The target is an O-acetyltransferase from Halobacteria.

Target sequence (its residues carry no prefix): MTEDPRDRFDEWEQPEIRDGELTEYNWVVHKPEGLELAKYVDIGAFTVINAHAGILIESGVQIGPHCDIHSNSTIDGEEGPIVIRDGARIGSHTTILPNVEIGENALVGSHSLVCEDVPPGEFVTGVPATLKE

Starting antibody Fv (heavy chain H: and light chain L:, each numbered sequentially): VH: EVQLQESGPSLVKPSQTLSLTCSVTGDSIRNSFLSWIRKFPGNKLEYMGYIFGKEFTYYHPSLKSRISITRDTSKNQHYLQLSSVTTEDTATYYCANIRDPYWGEGTLVTVSA VL: DIVLTQSPATLSVTPGDSVSLSCRASQSVDYRVHWYQQKSHESPRLLIKYARYLESGIPSRFSGSGSGTDFTLSINSVETEDFGMYFCQQKKDRILTFGGGTKLEIK

A model of the two together, with the target as the first chain:
Amino acid sequence: MTEDPRDRFDEWEQPEIRDGELTEYNWVVHKPEGLELAKYVDIGAFTVINAHAGILIESGVQIGPHCDIHSNSTIDGEEGPIVIRDGARIGSHTTILPNVEIGENALVGSHSLVCEDVPPGEFVTGVPATLKE
Amino acid sequence: EVQLQESGPSLVKPSQTLSLTCSVTGDSIRNSFLSWIRKFPGNKLEYMGYIFGKEFTYYHPSLKSRISITRDTSKNQHYLQLSSVTTEDTATYYCANIRDPYWGEGTLVTVSA
Amino acid sequence: DIVLTQSPATLSVTPGDSVSLSCRASQSVDYRVHWYQQKSHESPRLLIKYARYLESGIPSRFSGSGSGTDFTLSINSVETEDFGMYFCQQKKDRILTFGGGTKLEIK
Repeated sequence: MTEDPRDRFDEWEQPEIRDGELTEYNWVVHKPEGLELAKYVDIGAFTVINAHAGILIESGVQIGPHCDIHSNSTIDGEEGPIVIRDGARIGSHTTILPNVEIGENALVGSHSLVCEDVPPGEFVTGVPATLKE
Repeated sequence: EVQLQESGPSLVKPSQTLSLTCSVTGDSIRNSFLSWIRKFPGNKLEYMGYIFGKEFTYYHPSLKSRISITRDTSKNQHYLQLSSVTTEDTATYYCANIRDPYWGEGTLVTVSA
Repeated sequence: DIVLTQSPATLSVTPGDSVSLSCRASQSVDYRVHWYQQKSHESPRLLIKYARYLESGIPSRFSGSGSGTDFTLSINSVETEDFGMYFCQQKKDRILTFGGGTKLEIK
């Protein structure tokens, strides 16, 4: 059986997203007009997505529960877009910082802090996340 | 197939505002990082900045006081304005999406009295 | 700004030769270097991303290597369509910068 993430969905329905409110799947988006969410994306409960500086999540992406994906950081004034490429998988309790691109089919281990781009197909983990060899 | 095409004047006088349009076909610009890059005589490339989403912009610090990048998703176009130009702004100007590898063919703009 | 220095400025070769183009960064950019080709009167074309990942549709004679400050683009058995300009670009910093380019020309 193939590992195509799209095979996890019998029928895709775009979730209803209201600014700052839990979706029916118990995750939340701040400033949803900055979020482009493709089809067949699986987002775990209690994940917070802050799209103030733009976030693109491509098809087949899987994001675990309790993630914090923020395109801006008011504490240090950093902001920049986040791009999560087709088929990337993000482990639970992971934080993704502004101006990060997660490459196609990349894997981010649970409990990671991602402050840098992740190349396609690579595995990163840790605080801060680094390539796992 | 995605295509980007720059348009605007080829000659601009010093102290004027340079205005260029990027027209995109084959895909919507709604979720693109709409960038401008210029190539000076001598082949030096300079990344000028981008717009993403409604008004999320980033500009190179050396240009921040004179640059504006805007877009109109209904026309599928984005725009560069560079004010107070000098002869040092003579370059070939490209529109691009750096995160997706599509570049326009570029348009030469000469700043001359 | 992170400065990228490409060498040599010009490479003159005969088709069939193998070549290497150098890009050196003024500070570490880890693996976040991209390589572009630009032929006369054409748009730049992405060849290699993240130092070593070949872009879809790019011939396998192109390859990239390096990390930190020293990066190399290699062309195994140059073909006539390969002549033109080659630029490296760093993506470590929000201020994206390019190298000065290497011209690959027929000997």

All structures and binding outcomes here are computed predictions, judged by a model's score for the interface, and none has been measured.

## Mutant 1: L:Y53D

Q: What does L:Y53D do in CDR-L2?

A: It is expected to hurt. L:Tyr53 rests against the target's Pro119 and Glu122 and hydrogen-bonds to the latter. Aspartate gives this up and puts a negative charge near Glu116, where repulsion is likely. L:Lys91 also loses its salt bridge to Asp117. The starting design remains the baseline.

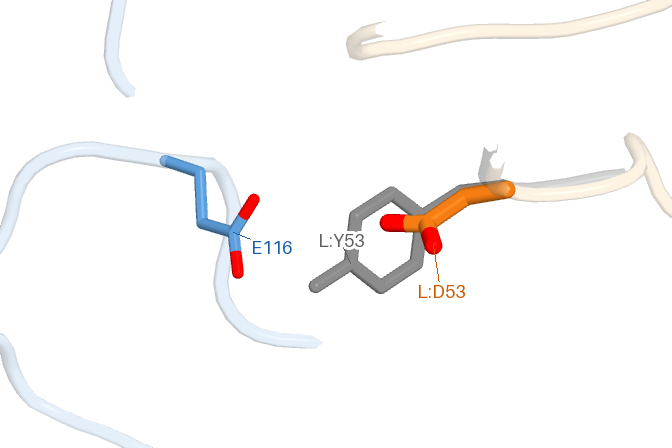
L:Y53D near target Glu116, with the old binder overlaid on the new pose, the old side chain gray, the new one orange and target residues blue. The close-ups each come from a single predicted structure, whose polar contacts are dashed; some don't hold up in repeat predictions, and the text doesn't count them.

## Mutant 2: L:R32K

Q: Can lysine stand in for arginine in CDR-L1, as L:R32K?

A: Predicted affinity is lower. L:Arg32 lies against both Glu116 and Asp117, while lysine reaches only Asp117. The charge is unchanged, so the difference probably lies in how the side chain fits. The baseline keeps arginine.

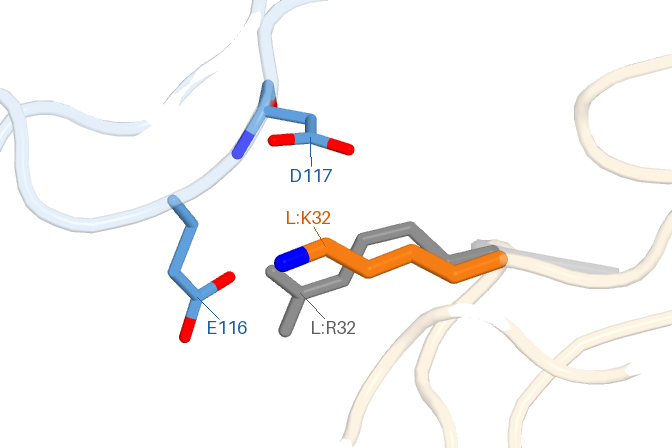
L:R32K beside target Glu116 and Asp117.

## Mutant 3: H:F56W

Q: How does a larger ring fare in CDR-H2, with H:F56W?

A: The mutant is inferior by the score and is dropped. H:Phe56 nestles among Lys31, Gly34, His52 and Ala53. Tryptophan keeps only Ala53 from that group and touches Glu79 instead, suggesting that its larger ring cannot settle into the same spot.

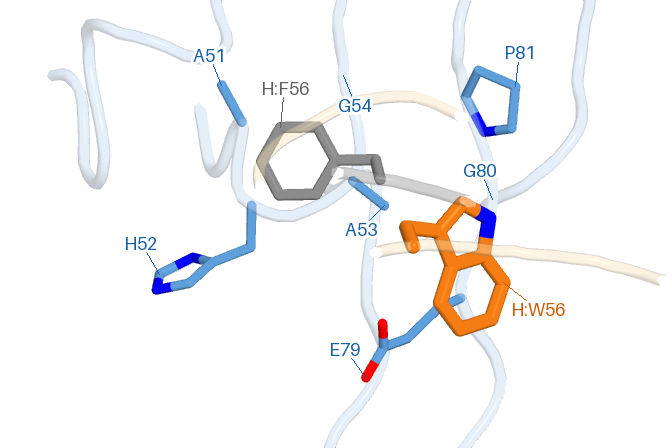
H:F56W with target Ala51 through Gly54 and Glu79 through Pro81.

## Mutant 4: H:F33W + H:F56Y + L:Y50M

Q: What comes of combining H:F33W + H:F56Y + L:Y50M?

A: Predicted affinity is far lower, and the complex cannot be modelled reliably. In the baseline, which stays, H:Phe33 covers Pro81 and Val83, and H:Phe56 sits by His52 and Ala53. L:Tyr50 hydrogen-bonds to Asp117 and lies against Pro119 and Pro120. Methionine lacks both its ring and its hydroxyl, but the loss cannot be assigned to any one substitution.

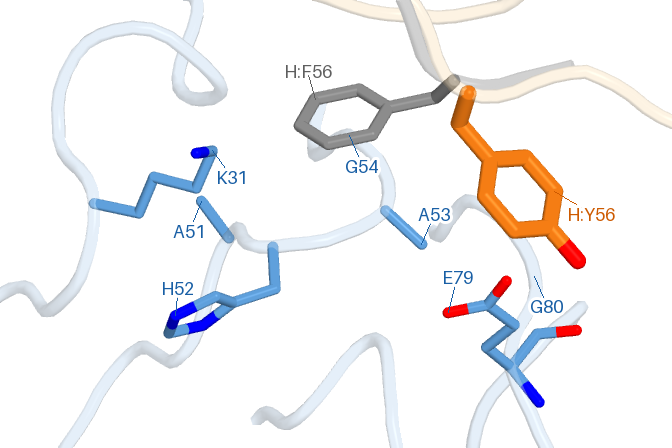
H:F56Y overlaid on the earlier pose, near target Lys31, Ala51 through Gly54, Glu79 and Gly80.

## Mutant 5: H:R99D

Q: What if H:R99D reverses a charge in CDR-H3?

A: This is expected to hurt badly. H:Arg99 forms a salt bridge with Glu101 and hydrogen-bonds to Asn99, while its backbone bonds to Arg85. The mutant has no trustworthy pose, but a short, negative aspartate would presumably forfeit the salt bridge and face an acid. Arginine stays.

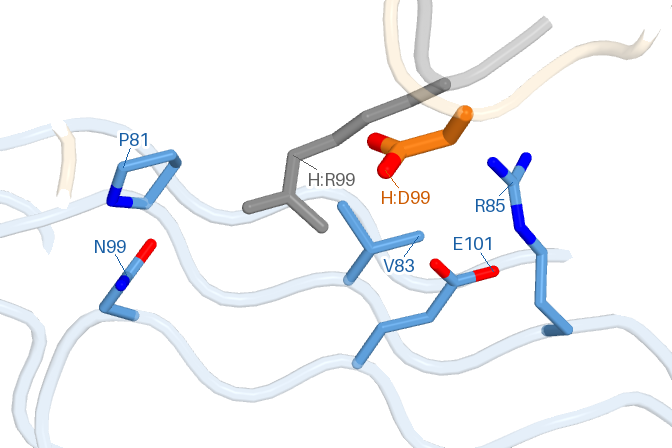
H:R99D with target Pro81, Val83, Arg85, Asn99 and Glu101.

## Mutant 6: H:F52Y + L:D30V + L:Y53V

Q: How does H:F52Y + L:D30V + L:Y53V compare with the baseline?

A: It is far inferior by the score, with an uncertain binding position, and is discarded. Tyrosine adds a hydroxyl where H:Phe52 meets Gly54 and Ile55. The valines remove L:Asp30's charge near Glu116 and L:Tyr53's ring by Pro119 and Glu122. Which change does the damage is unresolved.

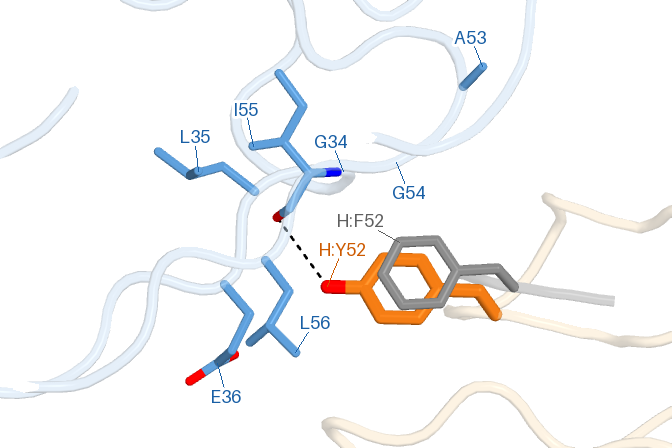
H:F52Y among target Gly34 through Glu36 and Ala53 through Leu56.

## Mutant 7: H:R30F

Q: Does H:R30F in CDR-H1 make a difference?

A: Predicted affinity is about the same. Arginine and phenylalanine both only graze Glu36, so this position seems too peripheral for its chemistry to matter much. The baseline is unchanged.

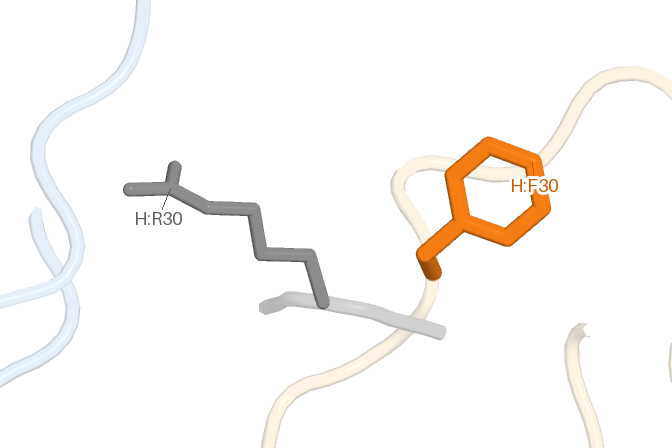
H:R30F with the old binder overlaid on the new pose and no target residue near enough to draw.

## Mutant 8: L:K49W + L:Y50L + L:Y53R

Q: What happens around CDR-L2 with L:K49W + L:Y50L + L:Y53R?

A: The set is expected to hurt severely, and no dependable pose emerges. Framework residue L:Lys49 only brushes Pro120, but the tyrosines cover the Pro119 region and hydrogen-bond to Asp117 and Glu122. Losing L:Tyr50 is a plausible cause, shared with mutant 4, though never tested alone. None of these substitutions is kept.

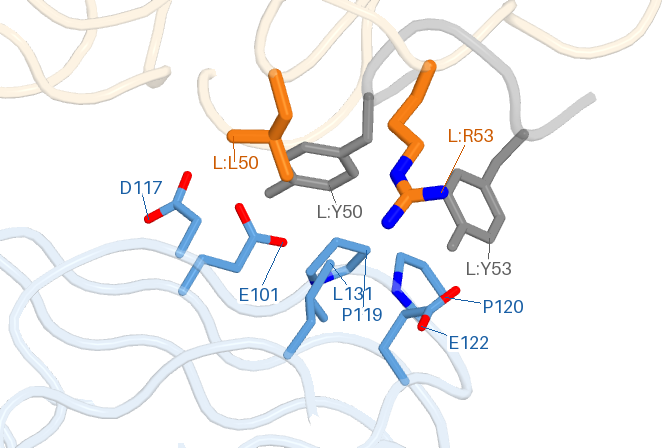
L:Y50L and L:Y53R with target Glu101, Asp117, Pro119, Pro120, Glu122 and Leu131.

## Mutant 9: L:Y53L

Q: What about a nonpolar side chain in CDR-L2, through L:Y53L?

A: It is level with the baseline by the score and is not adopted. Leucine trades the tyrosine's Pro119 and Glu122 contacts for Pro120. Nearby, L:Lys92 gains a salt bridge to Glu116, and L:Arg32 replaces L:Tyr31 in bonding to the Asp117 backbone. The Glu122 hydrogen bond thus looks dispensable, and aspartate's problem in mutant 1 may be its charge or poorer packing.

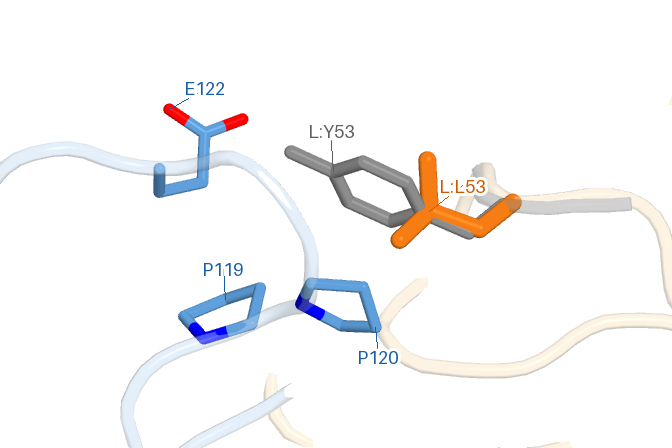
L:Y53L beside target Pro119, Pro120 and Glu122.

## Mutant 10: L:Y31K

Q: What is the effect of L:Y31K in CDR-L1?

A: Predicted affinity hardly moves. L:Tyr31 hydrogen-bonds to the Asp117 backbone and leans on Pro119, whereas lysine makes no lasting contact. The contacts do not explain why that loss is tolerated. Tyrosine remains in the baseline.

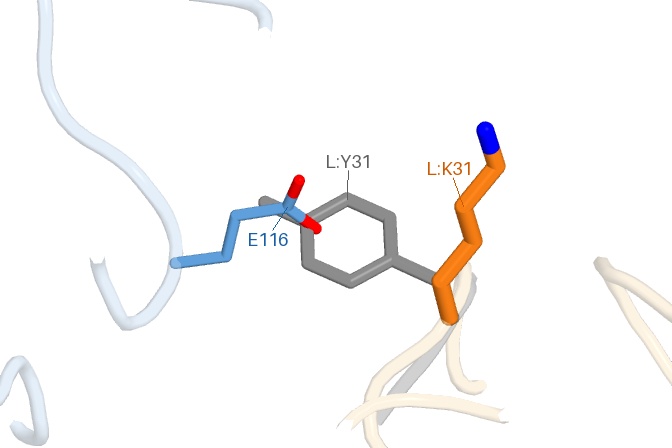
L:Y31K near target Glu116, with the old binder overlaid on the new pose.

## Mutant 11: H:F33R

Q: How does CDR-H1 respond to H:F33R?

A: Predicted affinity is much lower, and the model cannot place the antibody with confidence. H:Phe33 covers Pro81 and Val83, a nonpolar patch that likely suits a ring better than a charged group that is costly to bury. Phenylalanine is retained.

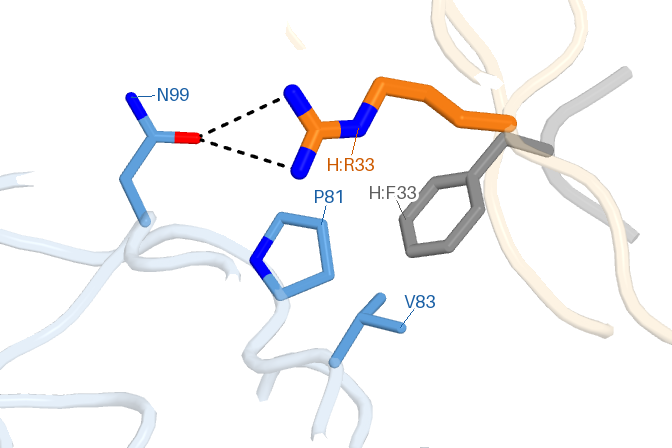
H:F33R with target Pro81, Val83 and Asn99.

## Mutant 12: L:R32S

Q: What does a small polar residue do in CDR-L1, with L:R32S?

A: It is expected to help, and becomes the baseline. Arginine lies against Glu116 and Asp117 without a salt bridge to either, while serine only skims Asp117. Contacts alone do not explain the gain. Since lysine is also inferior, a long charged side chain may cost more to accommodate here than it returns.

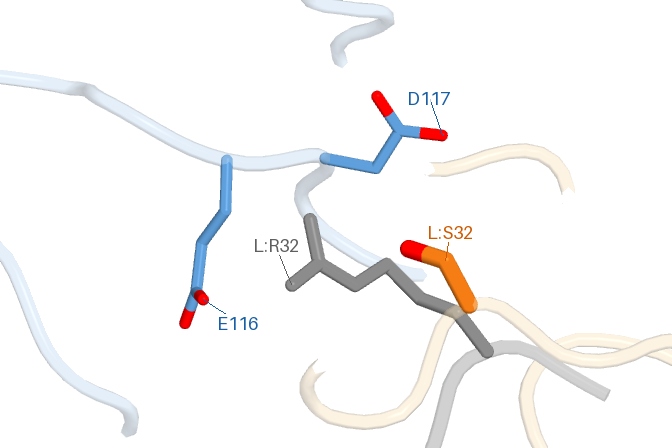
L:R32S beside target Glu116 and Asp117.

## Mutant 13: L:D30S

Q: With L:Ser32 in place, what follows from L:D30S?

A: Predicted affinity is higher. L:Asp30 presses against Glu116, bringing negative charges together. Neutral serine hydrogen-bonds to that same glutamate, apparently turning repulsion into attraction. The baseline now carries both serines.

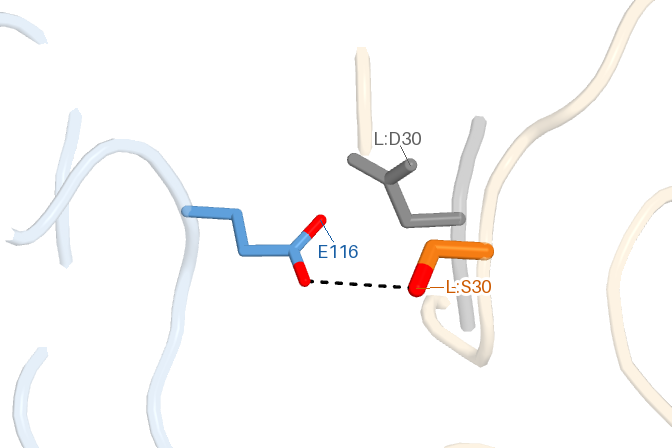
L:D30S beside target Glu116.

## Mutant 14: H:G53Y

Q: What does adding a side chain to CDR-H2 with H:G53Y do?

A: The mutant is inferior by the score. Glycine scarcely reaches Glu36, while tyrosine packs against it and forms a hydrogen bond. However, H:Phe56 shifts, losing Glu33 and gaining Gly54. Disturbing that ring, or losing glycine's backbone freedom, may outweigh the new contacts. Glycine stays.

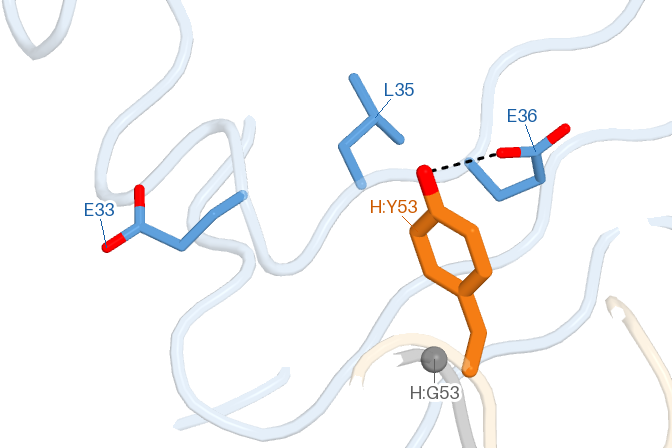
H:G53Y with target Glu33, Leu35 and Glu36.

## Mutant 15: H:Y58N + L:S32L + L:R94V

Q: How does the combination H:Y58N + L:S32L + L:R94V fare?

A: It is superior by the score and becomes the baseline. Neither residue at H:58 in CDR-H2 holds a contact. L:Leu32 packs against Asp117, which serine no longer steadily touches. In CDR-L3, L:Val94 keeps arginine's packing on Asn99 but gives up Gly80 and Glu79, including a salt bridge and a hydrogen bond to Glu79.

Elsewhere, H:Arg99 and the L:Lys92 backbone gain hydrogen bonds to Asn99, and L:Lys91 packs onto Asp117. Salt bridges from L:Lys91 to Glu101 and L:Lys92 to Glu116 disappear. A closer fit around Asn99 and Asp117 may account for the gain, but no substitution can be credited separately.

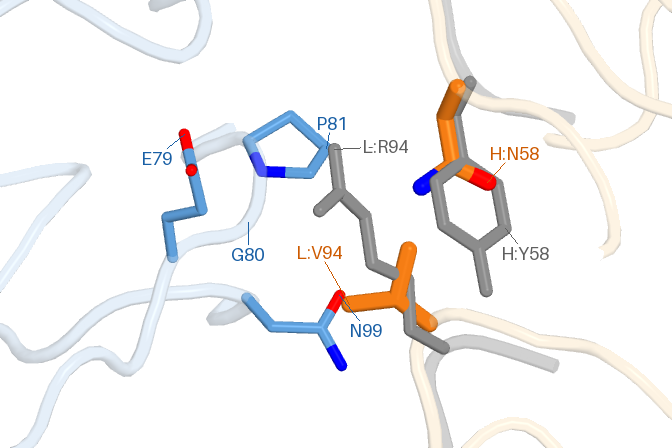
L:R94V and H:Y58N with target Glu79, Gly80, Pro81 and Asn99.

## What the target wants

The best design is mutant 15, which differs from the start by H:Y58N + L:D30S + L:R32L + L:R94V. Its predicted affinity is far higher, and its interface is modelled with confidence.

Final sequence: VH: EVQLQESGPSLVKPSQTLSLTCSVTGDSIRNSFLSWIRKFPGNKLEYMGYIFGKEFTNYHPSLKSRISITRDTSKNQHYLQLSSVTTEDTATYYCANIRDPYWGEGTLVTVSA VL: DIVLTQSPATLSVTPGDSVSLSCRASQSVSYLVHWYQQKSHESPRLLIKYARYLESGIPSRFSGSGSGTDFTLSINSVETEDFGMYFCQQKKDVILTFGGGTKLEIK

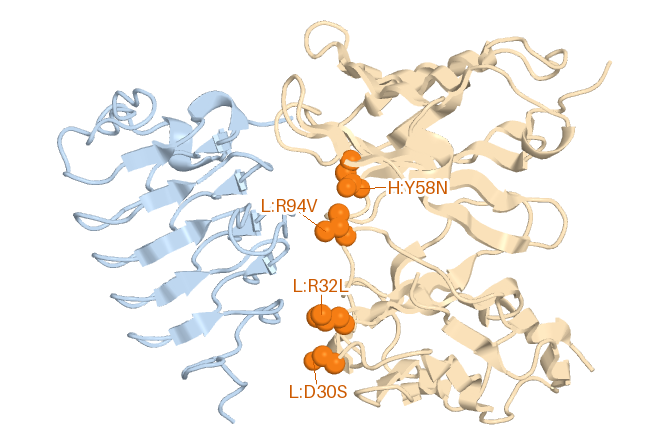
The final complex, with the target pale blue, the binder pale orange and side chains that differ from the start as orange spheres.

On the heavy chain, the predictions favor phenylalanine at H:33 over Pro81 and Val83, and at H:56 beside His52 and Ala53. H:Tyr50 and H:Phe52 extend this aromatic surface, though neither is tested alone. H:Arg99 supplies a positive partner for Glu101, while H:Asp100 pairs with Arg85.

On the light chain, they favor uncharged residues facing Glu116 and Asp117: serine at L:30, and serine or, as part of the final combination, leucine at L:32. L:Tyr50 and L:Lys91 hold Asp117, and L:Val94 and the L:Lys92 backbone meet Asn99. L:31 tolerates lysine, and L:53 tolerates leucine.

The predictions argue against acids near Glu101 or Glu116, long basic side chains at L:32, arginine at H:33, and extra bulk at H:53 or H:56. On this acidic surface, they favor positive charge where it is well placed, and good fit over simply adding contacts.